# Side-chain swaps in a minibinder against a Lactococcus FMN reductase-like protein

The target was an NADPH-dependent FMN reductase-like domain-containing protein from Lactococcus, possibly a single domain of it: MKYLLLNGSIVGKKTRTMLDTFNVYLENQVLDNDLIELIDLRNKQINFSDGRHWQDNQGDTLEVLQKIMAADVIILGVPTYQASIPAPLKNIFDLLPEGAFYQKTVGFLVSAGTAKHFLVMEFQLKPILSFMKANTLSNYVFAQDSDFNGSKIDSDAIRMRLASYAEDVKVISEAYRNQIKKQENSYGF

The starting design was an 85-residue minibinder: QEFDSEAAIEAMEESDIEALTTLEELRAALDILEAIYDYVQKRFDEAGGEEAAEYNEQIDRVERLFRRLARQVIAEGLAAEILAQ

Predicted complex (target, then binder):
């Protein structure tokens, strides 16, 4: 399995901290042949979508898109800006081809100040990913400002939930991949 | 006097969230869930052993209630109004 942890924030550190903590737990769960990679959009120069084919991009843009297209599982770090998903994350979706998440499992780590962010997830992000054919997880880890001390997680509840989510992601994504393989074998006749 | 989060969660679970139709009703339900969520997370961080496990289960239940309520907000076409404050 190829896991991609993608931080959609370029300003704050809370979703990156959640992804780093999740990564520790995921590394303890995965098989020796599994690959985990973390991409932080803060460290990348991504051009705005301009209608070109995704493979015609260059530099950091092409590298990021290639990693997304190659992944079996994607975990998005999602802060909220202006009552919506961050512009850098939306731009990544606009750079990808239609159906880019076909046969991929997508999970979410969300940092938020209020319960309203369940609406951002349910109203905006999940419908985009469904259109792009993702297998989206119904659950996500939702952390509030009070769960942090500066950039550090200061909540045993959040740490426990990140560990449990890493296990769930592994189990659900492996089951989904096995189902895909079974269906492909059925059509091989 | 301690807040009875189990009773509050059970009341919300037994309520007909899908019958809420007004902005006022939907905002009130969100405020209640947020208060329960904040309380239960704080109690989980303070608790140990079996008590911690009970609060962790309550967190799961509150998050399911948030998703039910979010779907109802969307069904009523009030997502923009709720997000606006």
């Amino acid at each position: 399995m190829k896991y991609l942890l993608l931080n959609g924030s370029i300003v704050g550190k809370k979703t990156r901290t959640m992804l780093d903590t999740f990564n520790v737990y995921l590394e303890n769960q995965v098989l020796d042949n599994d690959l985990i990679e973390l991409i932080d959009l803060r460290n990348k120069q991504i051009n705005f979508s301009d209608g070109r084919h995704w493979q015609d991009n260059q530099g950091d843009t092409l590298e990021v898109l290639q990693k997304i297209m190659a992944a079996d599982v994607i975990i998005l770090g999602v802060p909220t800006y202006q009552a919506s998903i961050p512009a850098p994350l939306k731009n990544i979706f606009d750079l990808l081809p239609e159906g880019a998440f076909y046969q991929k499992t997508v999970g979410f780590l969300v940092s938020a100040g209020t319960a309203k962010h369940f609406l951002v997830m349910e109203f905006q992000l999940k419908p985009i990913l469904s259109f792009m054919k993702a297998n989206t997880l119904s659950n996500y880890v939702f952390a509030q400002d009070s769960d942090f001390n500066g950039s550090k997680i200061d909540s045993d509840a959040i740490r426990m939930r990140l560990a449990s989510y890493a296990e769930d992601v592994k189990v659900i994504s492996e089951a989904y991949r096995n189902q895909i393989k079974k269906q492909e074998n059925s059509y091989g006749f | 006097q301690e807040f009875d989060s189990e009773a509050a969660i059970e009341a919300m679970e037994e309520s007909d969230i899908e019958a809420l139709t007004t902005l006022e009703e939907l905002r009130a339900a969100l405020d209640i869930l947020e208060a329960i969520y904040d309380y239960v997370q704080k109690r989980f961080d303070e608790a140990g052993g079996e008590e911690a496990a009970e609060y962790n289960e309550q967190i799961d239940r509150v998050e399911r209630l948030f998703r039910r309520l979010a779907r109802q907000v969307i069904a009523e076409g009030l997502a923009a109004e709720i997000l606006a404050q």

The site combined a hydrophobic patch (target A115, F118, L119 and F123) with a more polar stretch from target S155 to R161. Binder helices 2 and 3 spanned both, while helix 4 lay against the patch. All structures and binding effects were computed, and none was measured.

Each trial was compared with the baseline, the best design so far. Residues belong to the binder unless marked as the target's.

## Trial 1

The mutant carried D to W at position 45 and L to S at position 83; predicted binding was roughly preserved. W45 kept a hydrogen bond to target S155 and removed a repulsion with target D156, but gave up two backbone hydrogen bonds. S83 lost the packing on target L119. Gains and losses may have cancelled, and the starting design remained the baseline.

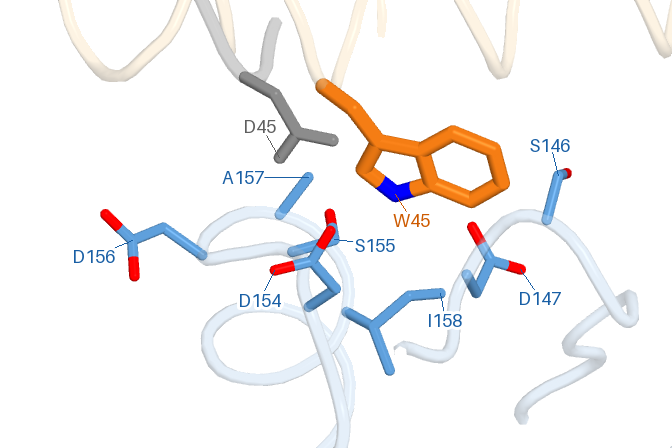
D to W at position 45, with the old side chain gray, the new one orange, and target D147, S155 and D156 blue. These views use one predicted model apiece and draw its polar contacts as dashes; the text goes by what most predictions agree on, which may be fewer bonds.

## Trial 2

For Y to I at position 37 and F to R at position 44, the computed change in binding was a decrease. On helix 2, Y37 had hydrogen-bonded to the backbone of target F142, and F44 had covered target D156, A157 and M160. Isoleucine cannot make that bond, but the variant could not be placed reliably, leaving the cause uncertain.

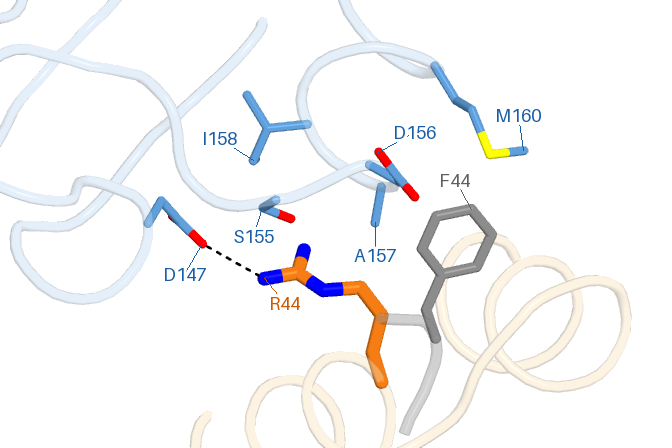
F to R at position 44, with target D156, A157 and M160.

## Trial 3

Introducing D to Q at position 38 and I to F at position 82 decreased predicted affinity. D38 had only grazed target Q144, and Q38 found no lasting partner. F82 rested on target L119, as I82 had. These contacts explained little, although Y37 lost its hydrogen bond to target F142.

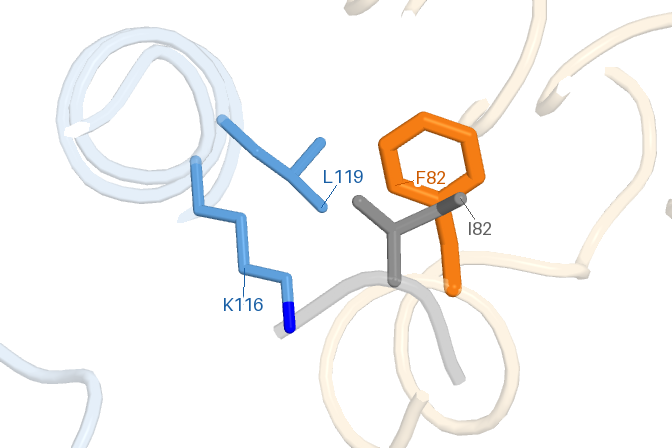
I to F at position 82, with target K116 and L119.

## Trial 4

According to the prediction, E to I at position 34 and V to K at position 73 made the binder far worse at holding the target. E34 had lain against target A115, and V73 against target L119. No dependable structure emerged, but a charged lysine would plausibly suit that hydrophobic patch poorly.

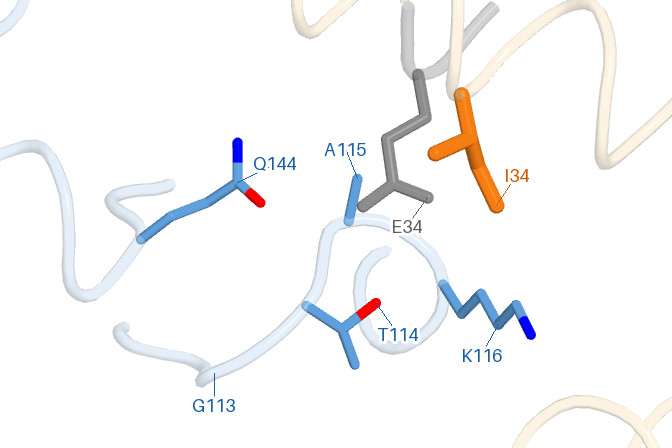
E to I at position 34, with target T114, A115 and K116.

## Trial 5

In silico, with R to Y at position 67 and A to F at position 79, affinity declined relative to the baseline. R67 had met target E122 and hydrogen-bonded to target N139, while A79, in a loop, had touched target F123. The new contacts were unresolved; either aromatic ring may have fitted badly.

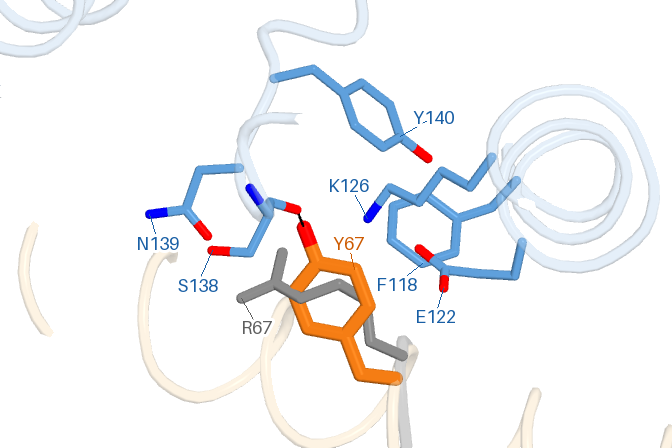
R to Y at position 67, with target E122 and N139.

## Trial 6

By the model's reckoning, A to Y at position 79 with L to R at position 83 gave a far weaker binder. The original pair had contacted target A83, L119 and F123. Added bulk or charge may have disturbed this nonpolar contact, though the variant's placement was too uncertain to tell.

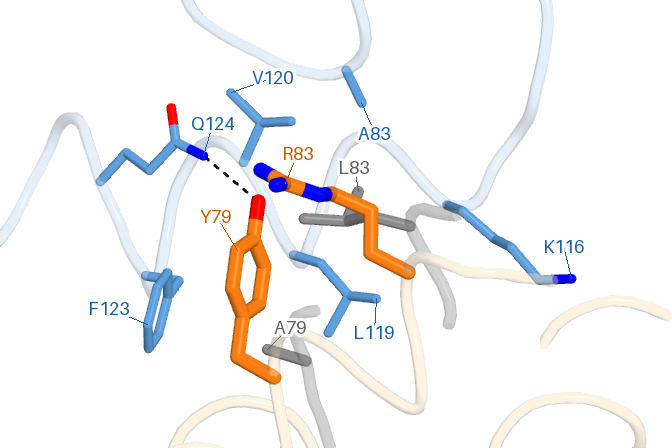
A to Y at position 79 and L to R at position 83, with target A83, L119 and F123.

## Trial 7

The mutant carried Y to M at position 37 and I to N at position 82; predicted binding was greatly diminished. Methionine lacks the hydroxyl that had bonded to target F142, and asparagine is a polar partner for target L119. Without a trustworthy structure, both explanations remained inferences.

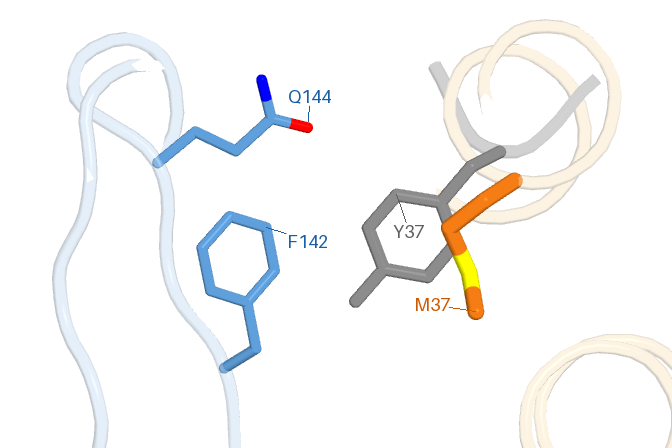
Y to M at position 37, with target F142 and Q144.

## Trial 8

For Q to M at position 41 and A to L at position 84, the computed change in binding was an increase. Q41, on helix 2, had only brushed the target, whereas M41 settled against target A157 and I158, which plausibly suited its nonpolar side chain. Position 84 made no steady contact before or after, but its contribution could not be excluded. Both swaps entered the baseline.

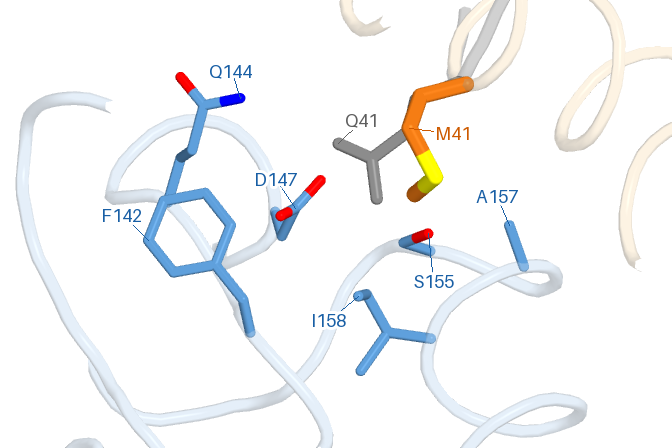
Q to M at position 41, with target A157 and I158.

## Trial 9

Introducing I to W at both positions 59 and 82 sharply decreased predicted affinity. I59 had leaned on target R161, and I82 on target L119, with a backbone hydrogen bond to target K116. Tryptophan may have been too large at either site, but no reliable arrangement was found.

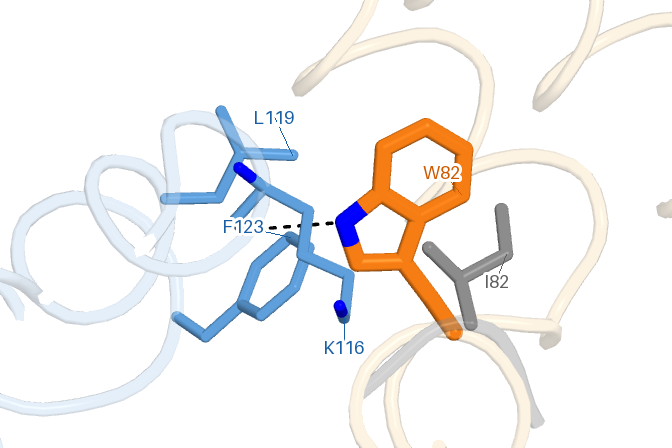
I to W at position 82, with target K116, L119 and F123.

## Trial 10

According to the prediction, F to K at position 44 and I to A at position 59 left the binder far less able to hold the target. Both original residues had contacted target R161. The new geometry was uncertain, but lysine, like arginine in trial 2, may have been repelled by that positive charge, and alanine offered less packing surface.

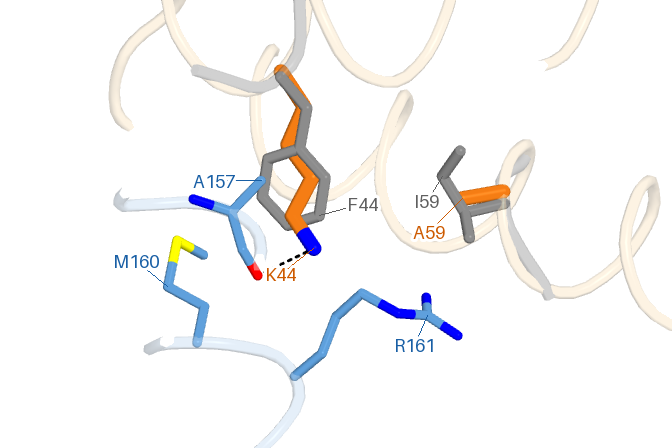
F to K at position 44 and I to A at position 59, with target A157, M160 and R161.

## Trial 11

With M to T at position 41 and N to V at position 56, affinity in silico fell below the baseline's. T41 no longer reached target A157 and I158. V56 touched target M160 but lost the hydrogen bonding to target R161, whose salt bridge with D60 also disappeared. Either swap could have been responsible.

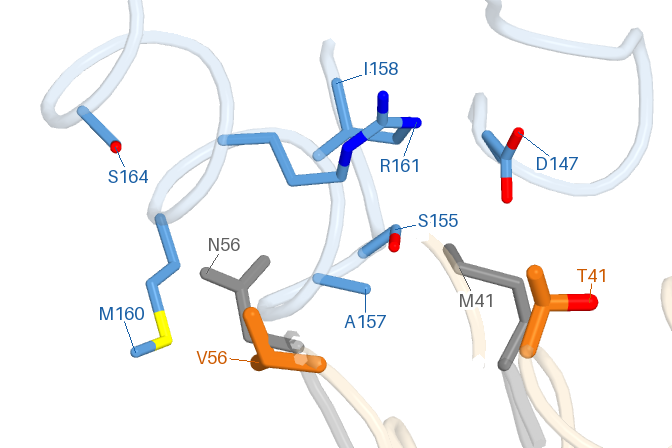
M to T at position 41 and N to V at position 56, with target I158, M160 and R161.

## Trial 12

By the model's reckoning, E to N at position 34 with F to Y at position 66 gave about as good a binder as the baseline. N34 lost a hydrogen bond to the backbone of target A115, while Y66 kept an aromatic ring against target A115 and F118. Neither swap was carried forward.

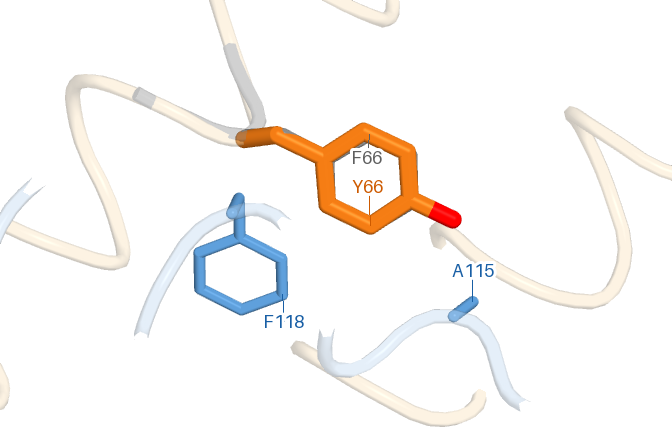
F to Y at position 66, with target A115 and F118.

## Trial 13

The mutant carried F to A at position 44 and A to L at position 80; predicted binding was greatly enhanced. Local contacts did not explain this: A44 gave up target M160 and R161 and merely grazed target A157, and L80 had no steady partner. Elsewhere, L30 gained target K116 and L119, and E34 gained target K116, suggesting that helix 2 had resettled. Both swaps entered the baseline.

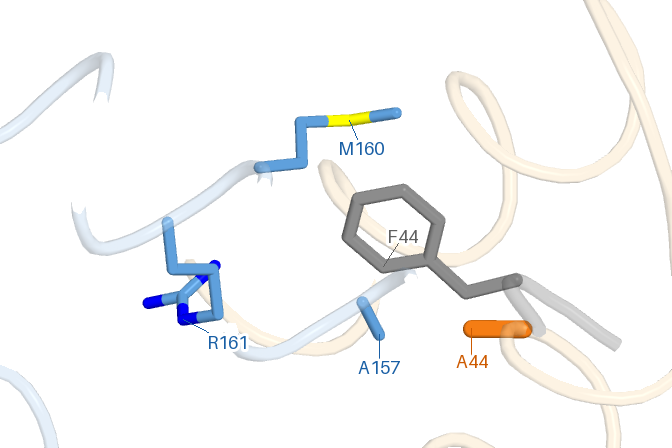
F to A at position 44, with target A157, M160 and R161.

## Trial 14

For L to V at position 30, the computed change in binding was a large decrease. V30 still touched target K116 and L119, but N56 lost target M160 and R161, and F66 lost target A115. The shorter side chain may have shifted the whole binder to keep its own contacts.

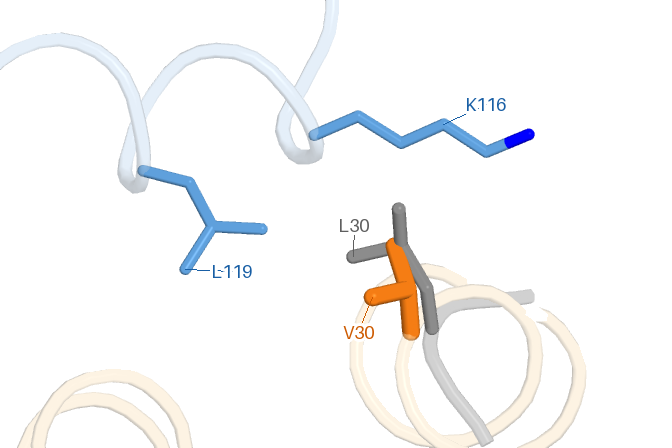
L to V at position 30, with target K116 and L119.

## Trial 15

Introducing D to Y at position 45 and A to W at position 79 greatly decreased predicted affinity. Y45 traded hydrogen bonds with target S155, D156 and A157 for one with target D154. W79 stayed on target F123, but L30 lost target K116 and L119. Since a large ring at position 45 had been tolerated in trial 1, bulk at position 79 seemed the likelier cause.

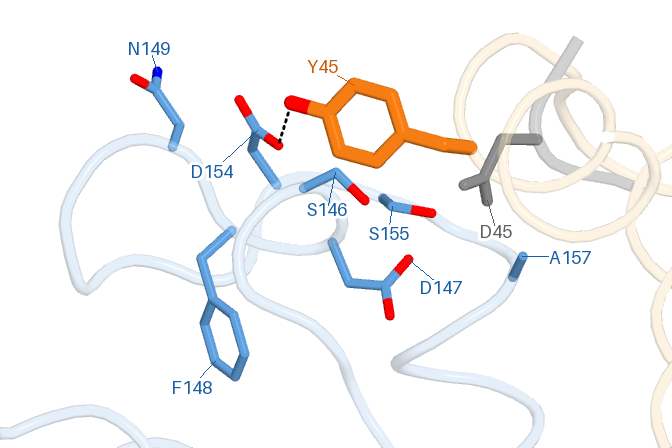
D to Y at position 45, with target D147, D154 and S155.

## Trial 16

According to the prediction, A to L at position 79 and L to M at position 83 made the binder much worse at holding the target. Both new side chains reached target L119, while L30 and F66 lost contact with it. The newcomers may have displaced more useful packing.

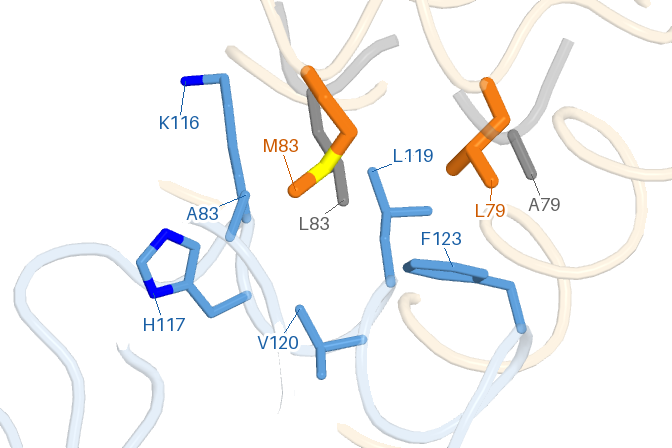
A to L at position 79 and L to M at position 83, with target A83, L119 and F123.

## Trial 17

In silico, with D to S at position 31 and A to T at position 79, affinity was about on par with the baseline. S31 lost a salt bridge to target K116, and T79 only skimmed target F123. New packing of L80 on target L119, V120 and F123 may have compensated. The baseline stayed unchanged.

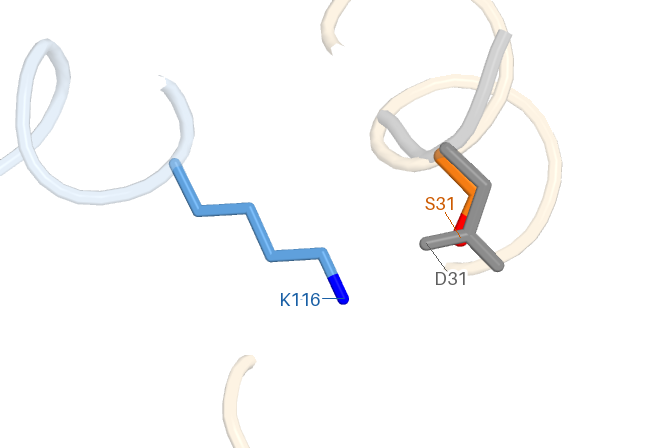
D to S at position 31, with target K116.

## Trial 18

By the model's reckoning, I to Q at position 74 gave a stronger binder than the baseline. On helix 3, Q74 kept the contact with target F123, and its amide added a hydrogen bond to the backbone of target E122. L80 engaged target L119, V120 and F123 as A79, I82 and L83 left that ring. The new bond and the repacking may both have helped, and the swap was kept.

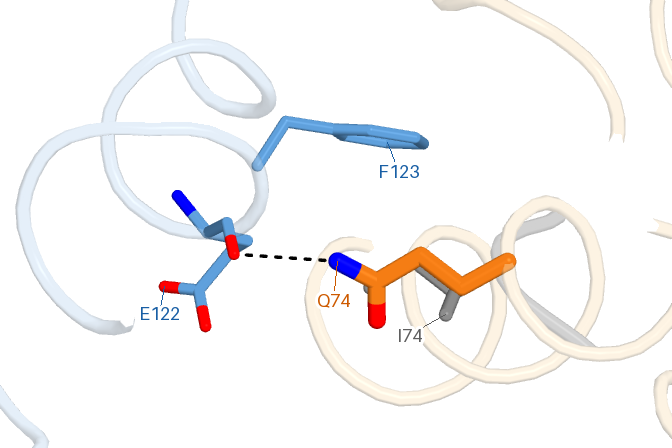
I to Q at position 74, with target E122 and F123.

## The final design and what the target wants

The best design came from trial 18, carried M41, A44, Q74, L80 and L84, and was predicted to bind far better than the start: QEFDSEAAIEAMEESDIEALTTLEELRAALDILEAIYDYVMKRADEAGGEEAAEYNEQIDRVERLFRRLARQVQAEGLALEILLQ

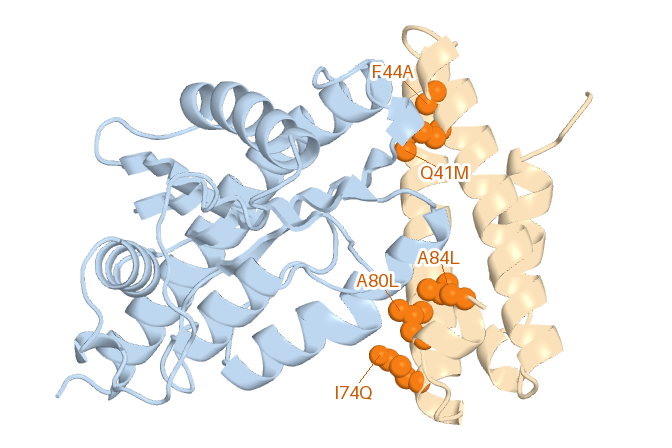
The final complex, with the target pale blue, the binder pale orange, and side chains that differ from the start as orange spheres.

The final interface was modelled with confidence. The predictions favored nonpolar cover for the patch around target L119 and F123, supplied by L30, F66, V73 and L80. Single swaps gave the clearest evidence, favoring leucine over valine at position 30 and a glutamine that could both pack and hydrogen-bond at position 74.

Around the patch, the favored design paired D31 and E34 with target K116, and N56, D60 and E63 with target R161. D45 hydrogen-bonded to target S155, and M41 reached target I158 beside a small A44.

The predictions disfavored positive charge at positions 44, 73 and 83, large side chains at position 79, and the replacements tried for Y37, I59 and I82. These cautions came from paired swaps, so each remained tentative.